# Reading an antibody interface on NADH dehydrogenase

The starting design is an antibody Fv modelled against helices of NADH dehydrogenase from Dictyostelia, possibly a single domain of it. Every structure and binding effect here is a computer prediction, not a measurement.

Target: MEPYSRAELIVSVDSIWSVCERTMYAFEKCKIDNGNDPQACLKYSVSVAGCTQKIMREITKTCKPELDKAVHCVEENNMRTLKCTKETEELFKCFKTNSFEKLVLLIIDLYKN

Starting design: VH: QVQLVQSGAEVKKPGSSVKVSCKASGGSIRYMFISWVRQAPGQGLEWMGWIVSLKDTANYAQKFQGRVIITADESSNTAYMELNSLKSEDTAVYYCAKLGVGLDYGEDDSVTLAFDIWGQGTMVTVSS VL: DIVLTQTPLSLPVSLGDQASISCRSSQSLVNKNGNSLLHWYLQKPGQSPKLLIYKASDRDSGVPDRFSGSGSGTDFTLKISRVEAEDLGVYFCSQTTPQLPITFGAGTKLELK

Computed backbone of the complex, before any changes:
């Protein structure tokens, strides 16, 4: 897995949640069903990490300027995202726009016959 | 949160046309798949087609090809369905509905569509 | 076109009964990830349809857990464990595979005896 800084992950939480919520829900359900046995849910925890990595690669590819601005802001403000609401909102907006466009284009292609 | 509000009921004569509007709020229509689905009195649901404004792409069910025109206007955030050469069999409630999109991660990424938001419906009555 | 056959077309019940509605597809509805693209809607009298279940078994937000969906491929079932007055109406199954058009079952009217 490619390592991302804590700053990069923190500013991207909304983007990660917007896509990975179902993977995270599956992991939580497994833990409830299996009494928090770490080996019983290992494949789900790997899936959460994989989903996070995928989203971070997309953000880095398509929203690098917005990511860098948000990262710079939180690093200047002791990792407090509430001081950087504008920058994190702009990052999330960039991600949503690019994510929606990619998804719409994929659906159009899939449904062409 | 997204809402779809449709234009009011219409009474039409055979051979005429109807154009129903569907105004979206709570999100931009640019990235939505807006479908039109009709329901004749006491009958089931029938998909007519959809549009997505981003690529100005419309798909129609074969049954309606040539009679239906589905369009979208981003500036008013409104989709439209126009049905031409009306017949008495076209008497129905016409719904606009947004397809919700889910991305499922697996060996390959896959997409799931399901109608998550519906307009209130527009009754169109075709009678002489 | 993919044909969805619902049974029964009318299902009289008493409040508190369990109800079971079947939807059978003329073709497999399974996508590449093993998910069945079969969804359930409830249309209450005088209202628009509302999503209950997507991907055969996933409840939409706010849908009570007395609703459960099951099945895969071509055979699907919607169960209501204890029917309440607010559950009365017409239930439709629908498929959204890449084979257009999108199609619906004919509906099952859940009504009081």
């Amino acid at each position: 897995m490619e390592p991302y800084s804590r700053a990069e992950l923190i500013v991207s939480v909304d983007s990660i949640w917007s896509v990975c919520e179902r993977t995270m829900y599956a992991f939580e359900k497994c833990k409830i069903d299996n009494g928090n046995d770490p080996q019983a849910c290992l494949k789900y925890s790997v899936s959460v990490a994989g989903c996070t990595q995928k989203i971070m690669r997309e953000i880095t590819k398509t929203c690098k300027p917005e990511l860098d601005k948000a990262v710079h802001c939180v690093e200047e403000n002791n990792m407090r995202t509430l001081k950087c609401t504008k920058e994190t909102e702009e990052l999330f907006k960039c991600f949503k726009t690019n994510s929606f466009e990619k998804l719409v284009l994929l659906i159009i292609d899939l449904y062409k016959n | 949160q997204v809402q779809l509000v449709q234009s009011g009921a219409e009474v039409k004569k055979p051979g005429s046309s109807v154009k129903v509007s569907c105004k979206a709020s709570g999100g931009s229509i640019r990235y939505m798949f807006i479908s039109w689905v009709r329901q004749a009195p006491g009958q089931g649901l029938e998909w007519m087609g959809w549009i997505v404004s981003l690529k100005d792409t419309a798909n129609y069910a074969q049954k309606f090809q040539g009679r239906v025109i589905i369009t979208a206007d981003e500036s008013s955030n409104t989709a439209y369905m126009e049905l031409n050469s009306l017949k008495s069999e076209d008497t129905a409630v016409y719904y606009c509905a947004k397809l919700g999109v889910g991305l499922d991660y697996g060996e390959d990424d896959s997409v799931t569509l399901a109608f998550d938001i519906w307009g209130q419906g527009t009754m169109v009555t075709v009678s002489s | 076109d993919i044909v969805l056959t619902q049974t029964p077309l009318s299902l009289p019940v008493s409040l508190g009964d369990q109800a079971s509605i079947s939807c059978r597809s003329s073709q497999s509805l399974v996508n590449k990830n093993g998910n069945s693209l079969l969804h359930w809607y409830l249309q209450k009298p005088g209202q628009s349809p509302k999503l209950l279940i997507y991907k055969a078994s996933d409840r939409d937000s706010g849908v009570p857990d007395r609703f459960s969906g099951s099945g895969s491929g071509t055979d699907f079932t919607l169960k209501i464990s204890r029917v309440e007055a607010e559950d009365l109406g017409v239930y439709f199954c629908s498929q959204t595979t890449p084979q257009l058009p999108i199609t619906f079952g004919a509906g099952t009217k859940l009504e009081l005896k």

Numbering is sequential along each chain, following no antibody scheme. The heavy-chain loops cover a hydrophobic helical face formed by target Phe100, Leu103, Val104, Ile107 and Ile108. Both chains surround target Tyr111, just past the helix, while CDR-H3 also reaches target Val19 and Lys54. Each step modifies the parent sequence, meaning the best design so far.

## 1. Heavy-chain S53A and Y105H

Ser53 in CDR-H2 has no steady partner, while Tyr105 in CDR-H3 rests against target Val19 and Lys54. What do smaller side chains do here?

Result: The design is predicted to bind more tightly, and both substitutions carry forward. His105 stays against target Val19 and hydrogen-bonds to its backbone, while Ala53 remains unengaged. The new bond may help, but neither substitution is tested alone.

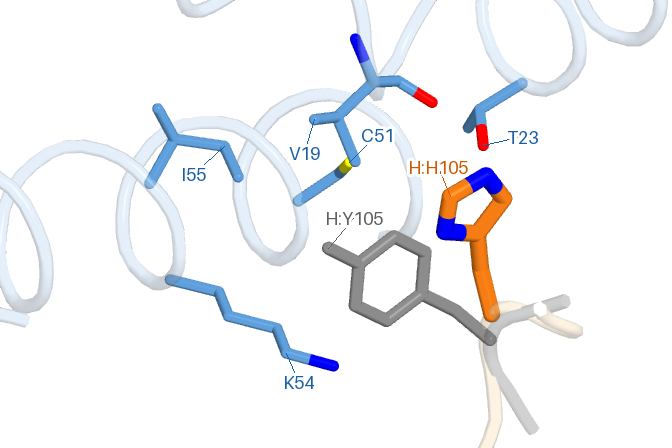
Heavy-chain Y105H, with the old side chain gray, the new one orange, and target residues including Val19 and Lys54 blue. In every panel, a dashed line is a polar contact in that particular model; the discussion ignores those that don't recur across predictions.

## 2. Heavy-chain F33I and light-chain P98R

Phe33 in CDR-H1 spans target Val104, Ile107 and Ile108; Pro98 in CDR-L3 meets target Leu110 and Tyr111. How do isoleucine and arginine compare?

Result: The pair is predicted to be harmful. Ile33 reaches only target Ile107, Arg98 merely grazes proline's former partners, and heavy-chain His105 loses its hydrogen bond. Poorer coverage of the helix is a plausible cause.

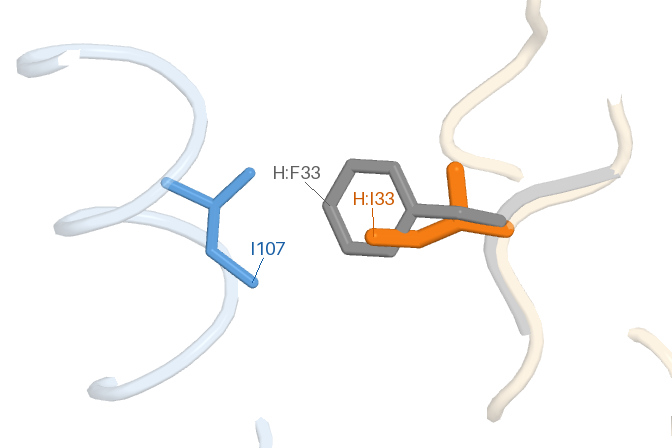
Heavy-chain F33I beside target Ile107.

## 3. Heavy-chain L113D and light-chain P98F

Leu113 in CDR-H3 lies against target Ile107 and Tyr111, and Pro98 against target Leu110 and Tyr111. What follows from introducing an acid and an aromatic ring?

Result: This variant is predicted to bind more weakly. It cannot be placed reliably, so its contacts are unknown, though a charge in such hydrophobic surroundings could be costly.

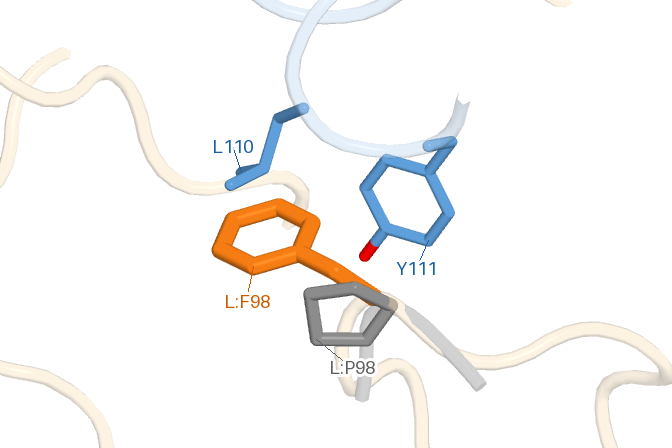
Light-chain P98F, overlaid near target Leu110 and Tyr111.

## 4. Heavy-chain K55R and L103T

Lys55 in CDR-H2 lies along target Leu105 and Ile108, and Leu103 in CDR-H3 touches the target's own Leu103. Do a different base and a small polar residue matter?

Result: The pair is predicted to be harmless but no gain, so the parent sequence stays. Arg55 keeps lysine's partners, which may explain the tolerance, although Thr103 makes only faint contact and heavy-chain His105 loses its hydrogen bond.

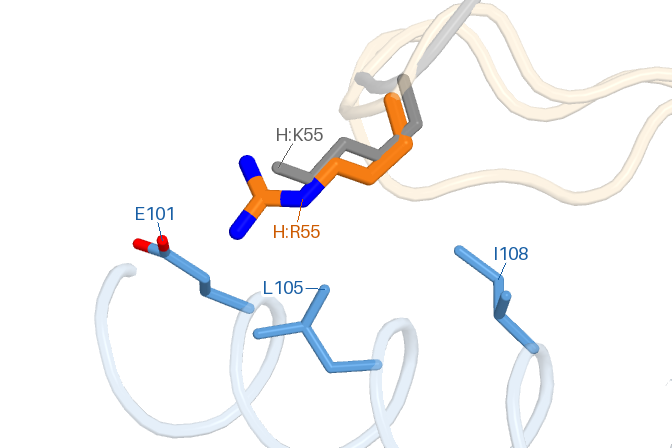
Heavy-chain K55R with target Glu101, Leu105 and Ile108.

## 5. Heavy-chain F33Y and light-chain T96N

Phe33 covers target Val104, Ile107 and Ile108, while Thr96 in CDR-L3 makes a backbone hydrogen bond to target Tyr111. What do a ring hydroxyl and an amide bring?

Result: Together they are predicted to be harmful, and no dependable binding geometry emerges. The hydroxyl may suit the nonpolar face poorly, but Asn96 could also be responsible.

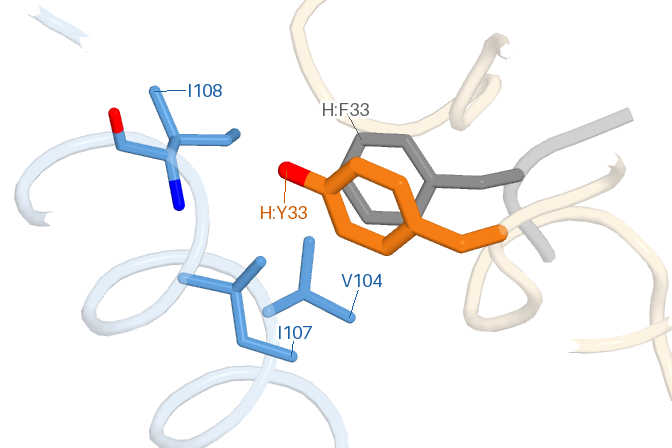
Heavy-chain F33Y with target Val104, Ile107 and Ile108.

## 6. Heavy-chain F33L and K55Y, light-chain L100Y

Phe33 and Lys55 share target Ile108, and Leu100 in CDR-L3 touches target Tyr111. What happens when the first loses its ring and the others each gain one?

Result: The design is predicted to bind more weakly. Its placement is uncertain, leaving no contacts to explain why.

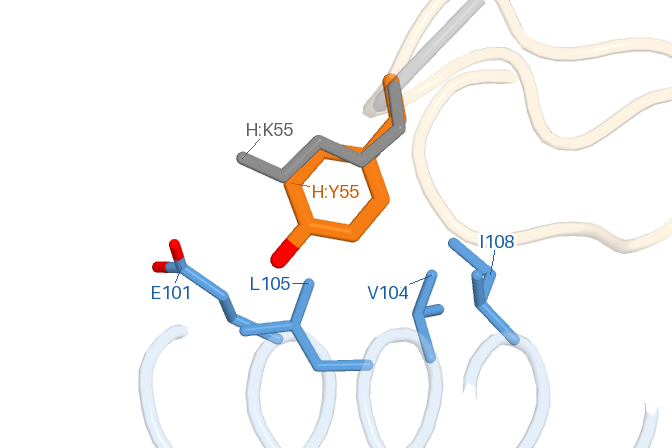
Heavy-chain K55Y, overlaid near target Glu101, Val104, Leu105 and Ile108.

## 7. Heavy-chain V101F and light-chain T96E

Val101 in CDR-H3 sits on target Leu103 and Ile107; Thr96 has its backbone bond to target Tyr111. How does the interface respond to added bulk and charge?

Result: The substitutions are predicted to be harmful. Phe101 additionally reaches target Phe100 and Val104, and Glu96 keeps the backbone bond. However, the antibody shifts, and heavy-chain Val52 leaves target Val104. The ring may gain its contacts at the expense of the overall fit.

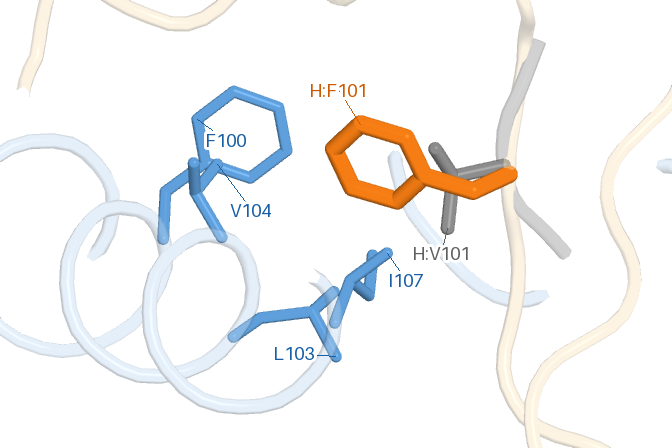
Heavy-chain V101F with target Phe100, Leu103, Val104 and Ile107.

## 8. Heavy-chain F33M, D104E and D109Q

Phe33 covers the hydrophobic face. In CDR-H3, Asp104 has no steady partner and Asp109 forms a salt bridge with target Lys54. What does changing all three do?

Result: Predicted binding is about unchanged, and the parent sequence stays. The antibody shifts, with Met33 on target Ile107 and Gln109 on target Leu106. New contacts, including a hydrogen bond from heavy-chain Tyr31 to target Thr97, may offset the lost ring and salt bridge.

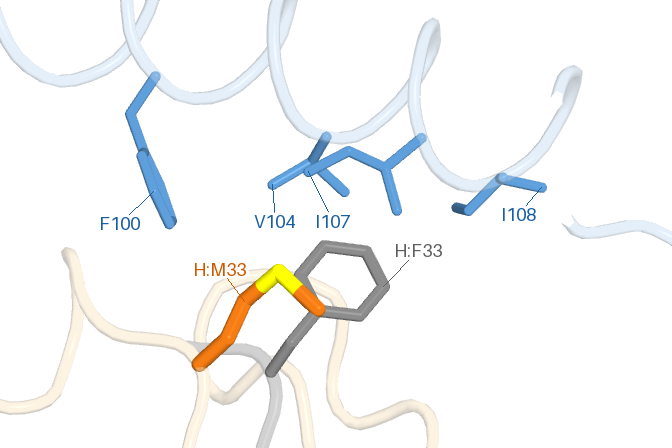
Heavy-chain F33M with target Phe100, Val104, Ile107 and Ile108.

## 9. Heavy-chain L113I and light-chain L37Q

Leu113 touches target Ile107 and Tyr111, whereas Leu37 in CDR-L1 makes no lasting contact. Does it matter if one branches differently and the other turns polar?

Result: The pair is predicted to be harmless, with no advantage, and is not kept. Ile113 holds target Tyr111, although it and heavy-chain Val111 both lose target Ile107. Staying hydrophobic may suffice in this setting.

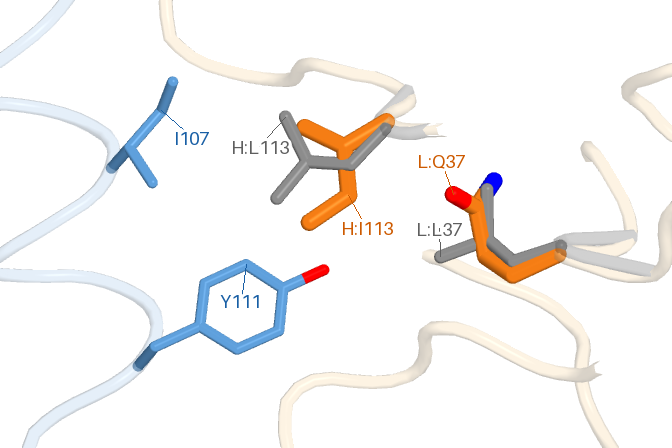
Heavy-chain L113I and light-chain L37Q, with target Ile107 and Tyr111.

## 10. Heavy-chain G102E, light-chain D58W and S61M

Gly102 in CDR-H3, like Asp58 and Ser61 in CDR-L2, has no steady target contact. What comes of larger side chains here?

Result: The design is predicted to bind more tightly and becomes the parent sequence. Trp58 settles against target Ala26 and Tyr44, Met61 meets target Glu21 and Tyr25, and Glu102 brushes target Arg22 and Thr23. Heavy-chain Asp116 also gains a salt bridge with target Arg22. The gain probably reflects engagement of this second patch.

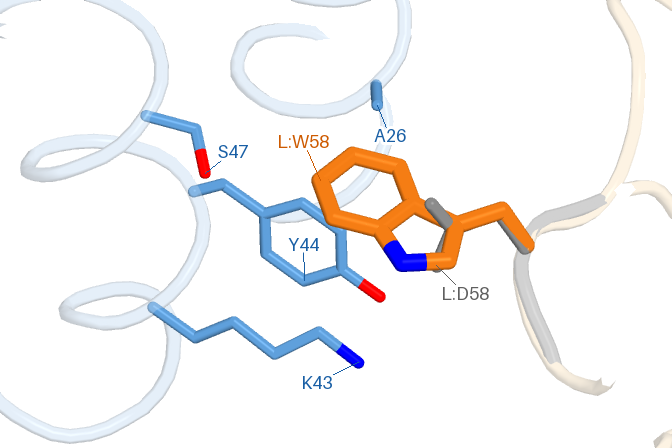
Light-chain D58W with target Ala26, Lys43, Tyr44 and Ser47.

## 11. Heavy-chain D104T, D109N and V111S

In CDR-H3, Asp104 now makes a backbone hydrogen bond to target Lys54, Asp109 touches target Leu106, and Val111 touches target Ile107. How do neutral polar replacements fare?

Result: They are predicted to be harmful. Asn109 hydrogen-bonds to target Lys54, but Thr104 and Ser111 disengage, and heavy-chain Leu113 loses target Tyr111. Both lost packing and reduced negative charge near the lysine could contribute.

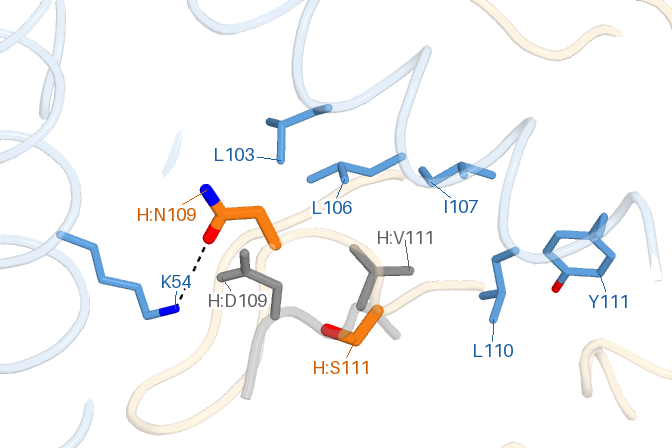
Heavy-chain V111S and D109N with target Lys54, Leu106, Ile107 and Tyr111.

## 12. Heavy-chain Y31N and light-chain P98R

Tyr31 in CDR-H1 lies on target Phe100, Glu101 and Val104, and Pro98 now touches only target Tyr111. What does arginine do when paired with this smaller amide?

Result: The variant is predicted to bind more tightly, and both substitutions are kept. Asn31 retains tyrosine's partners, while neighboring heavy-chain Arg30 gains a salt bridge with target Glu101, perhaps because it has more room. Arg98 hydrogen-bonds to the backbone of target Leu110. P98R also appears in step 2, so a losing pair need not condemn both members.

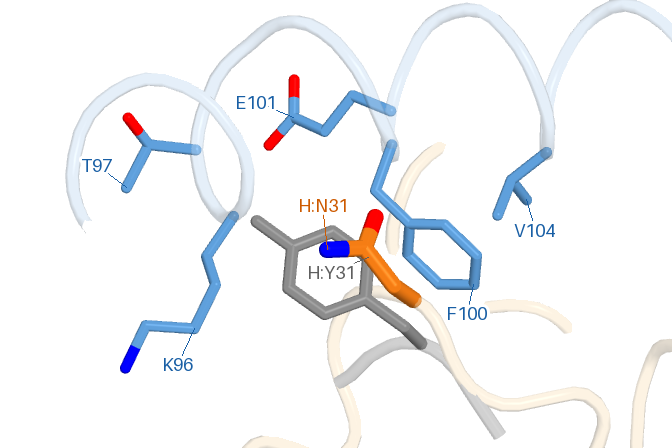
Heavy-chain Y31N with target Phe100, Glu101 and Val104.

## 13. Heavy-chain N31Y and light-chain W58D

Asn31 contacts target Phe100, Glu101 and Val104; Trp58 contacts target Ala26 and Tyr44. What if both return to their starting identities?

Result: The design is predicted to bind far more weakly. Tyr31 keeps the same partners, but the salt bridge from heavy-chain Arg30 disappears. Asp58 pairs with target Lys43, which apparently cannot make up for losing both that bridge and tryptophan's packing.

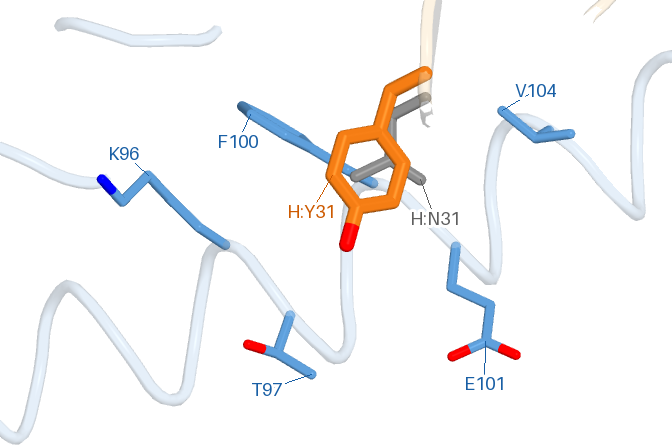
Heavy-chain N31Y with target Phe100, Glu101 and Val104.

## 14. Heavy-chain L54Y and L113I

Leu54 in CDR-H2 nestles among target Glu101, Val104 and Leu105, and Leu113 meets target Ile107 and Tyr111. How do tyrosine and isoleucine serve instead?

Result: The pair is predicted to be very harmful. Tyr54 and heavy-chain Asn31 lose target Val104, and Ile113 loses target Ile107. Since L113I is tolerated in step 9, suspicion falls on the bulky tyrosine, though the parent sequence has since changed.

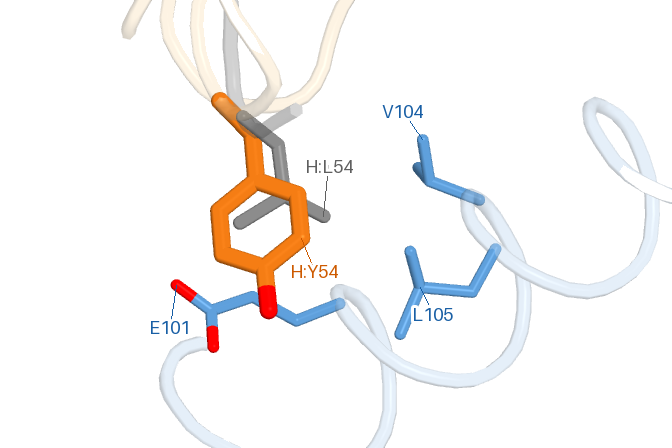
Heavy-chain L54Y with target Glu101, Val104 and Leu105.

## 15. Heavy-chain D116T and light-chain T96V

Asp116 in CDR-H3 forms a salt bridge with target Arg22, and Thr96 has its backbone bond to target Tyr111. What happens when both become less polar?

Result: The substitutions are predicted to be helpful and carry forward. Thr116 touches target Arg22 without the salt bridge, Val96 only skims target Tyr111, and heavy-chain Val111 gains target Leu110. These contacts do not readily explain the improvement.

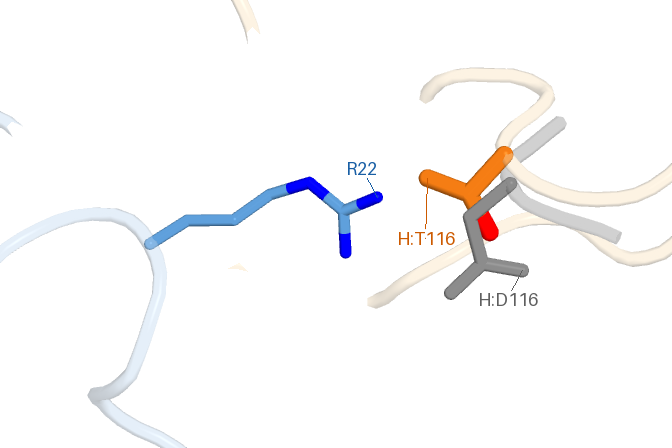
Heavy-chain D116T beside target Arg22.

## What the target wants

The design from step 15 is the best overall and is predicted to bind far more tightly than the start. It carries heavy-chain Y31N, S53A, G102E, Y105H and D116T, with light-chain D58W, S61M, T96V and P98R.

Final design: VH: QVQLVQSGAEVKKPGSSVKVSCKASGGSIRNMFISWVRQAPGQGLEWMGWIVALKDTANYAQKFQGRVIITADESSNTAYMELNSLKSEDTAVYYCAKLGVELDHGEDDSVTLAFTIWGQGTMVTVSS VL: DIVLTQTPLSLPVSLGDQASISCRSSQSLVNKNGNSLLHWYLQKPGQSPKLLIYKASWRDMGVPDRFSGSGSGTDFTLKISRVEAEDLGVYFCSQVTRQLPITFGAGTKLELK

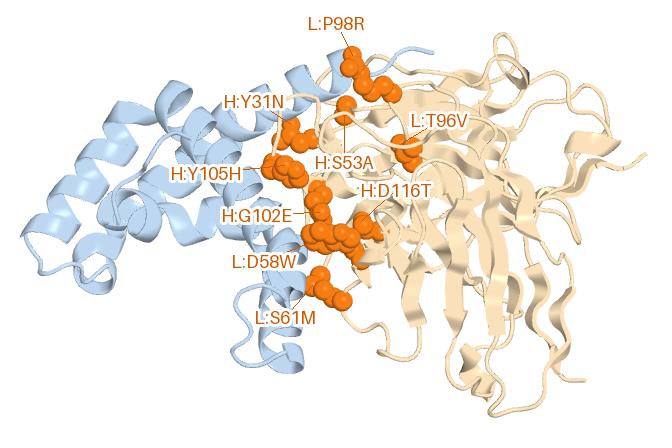
The final complex, with the target pale blue, the binder pale orange, and side chains that differ from the start as orange spheres.

The predictions favor well-fitted hydrophobic side chains along the target stretch from Val104 to Tyr111: heavy-chain Phe33, Trp50, Leu54, Val101, Val111 and Leu113, plus light-chain Leu100. At its ends, they favor a compact heavy-chain Asn31 beside an Arg30 that pairs with target Glu101, and light-chain Arg98 against target Leu110.

They also favor large nonpolar side chains, light-chain Trp58 and Met61, on the patch around target Tyr25, Ala26 and Tyr44. In the final model, an acidic CDR-H3 meets target Lys54 and Arg57, and light-chain Asp60 pairs with target Arg22.

The predictions disfavor combinations that put aromatic bulk at heavy-chain 54 or 101, polar residues at heavy-chain 111 or 113, or isoleucine, leucine or tyrosine at heavy-chain 33, where methionine is tolerated. Because the substitutions always come in groups, each single-position preference remains an inference.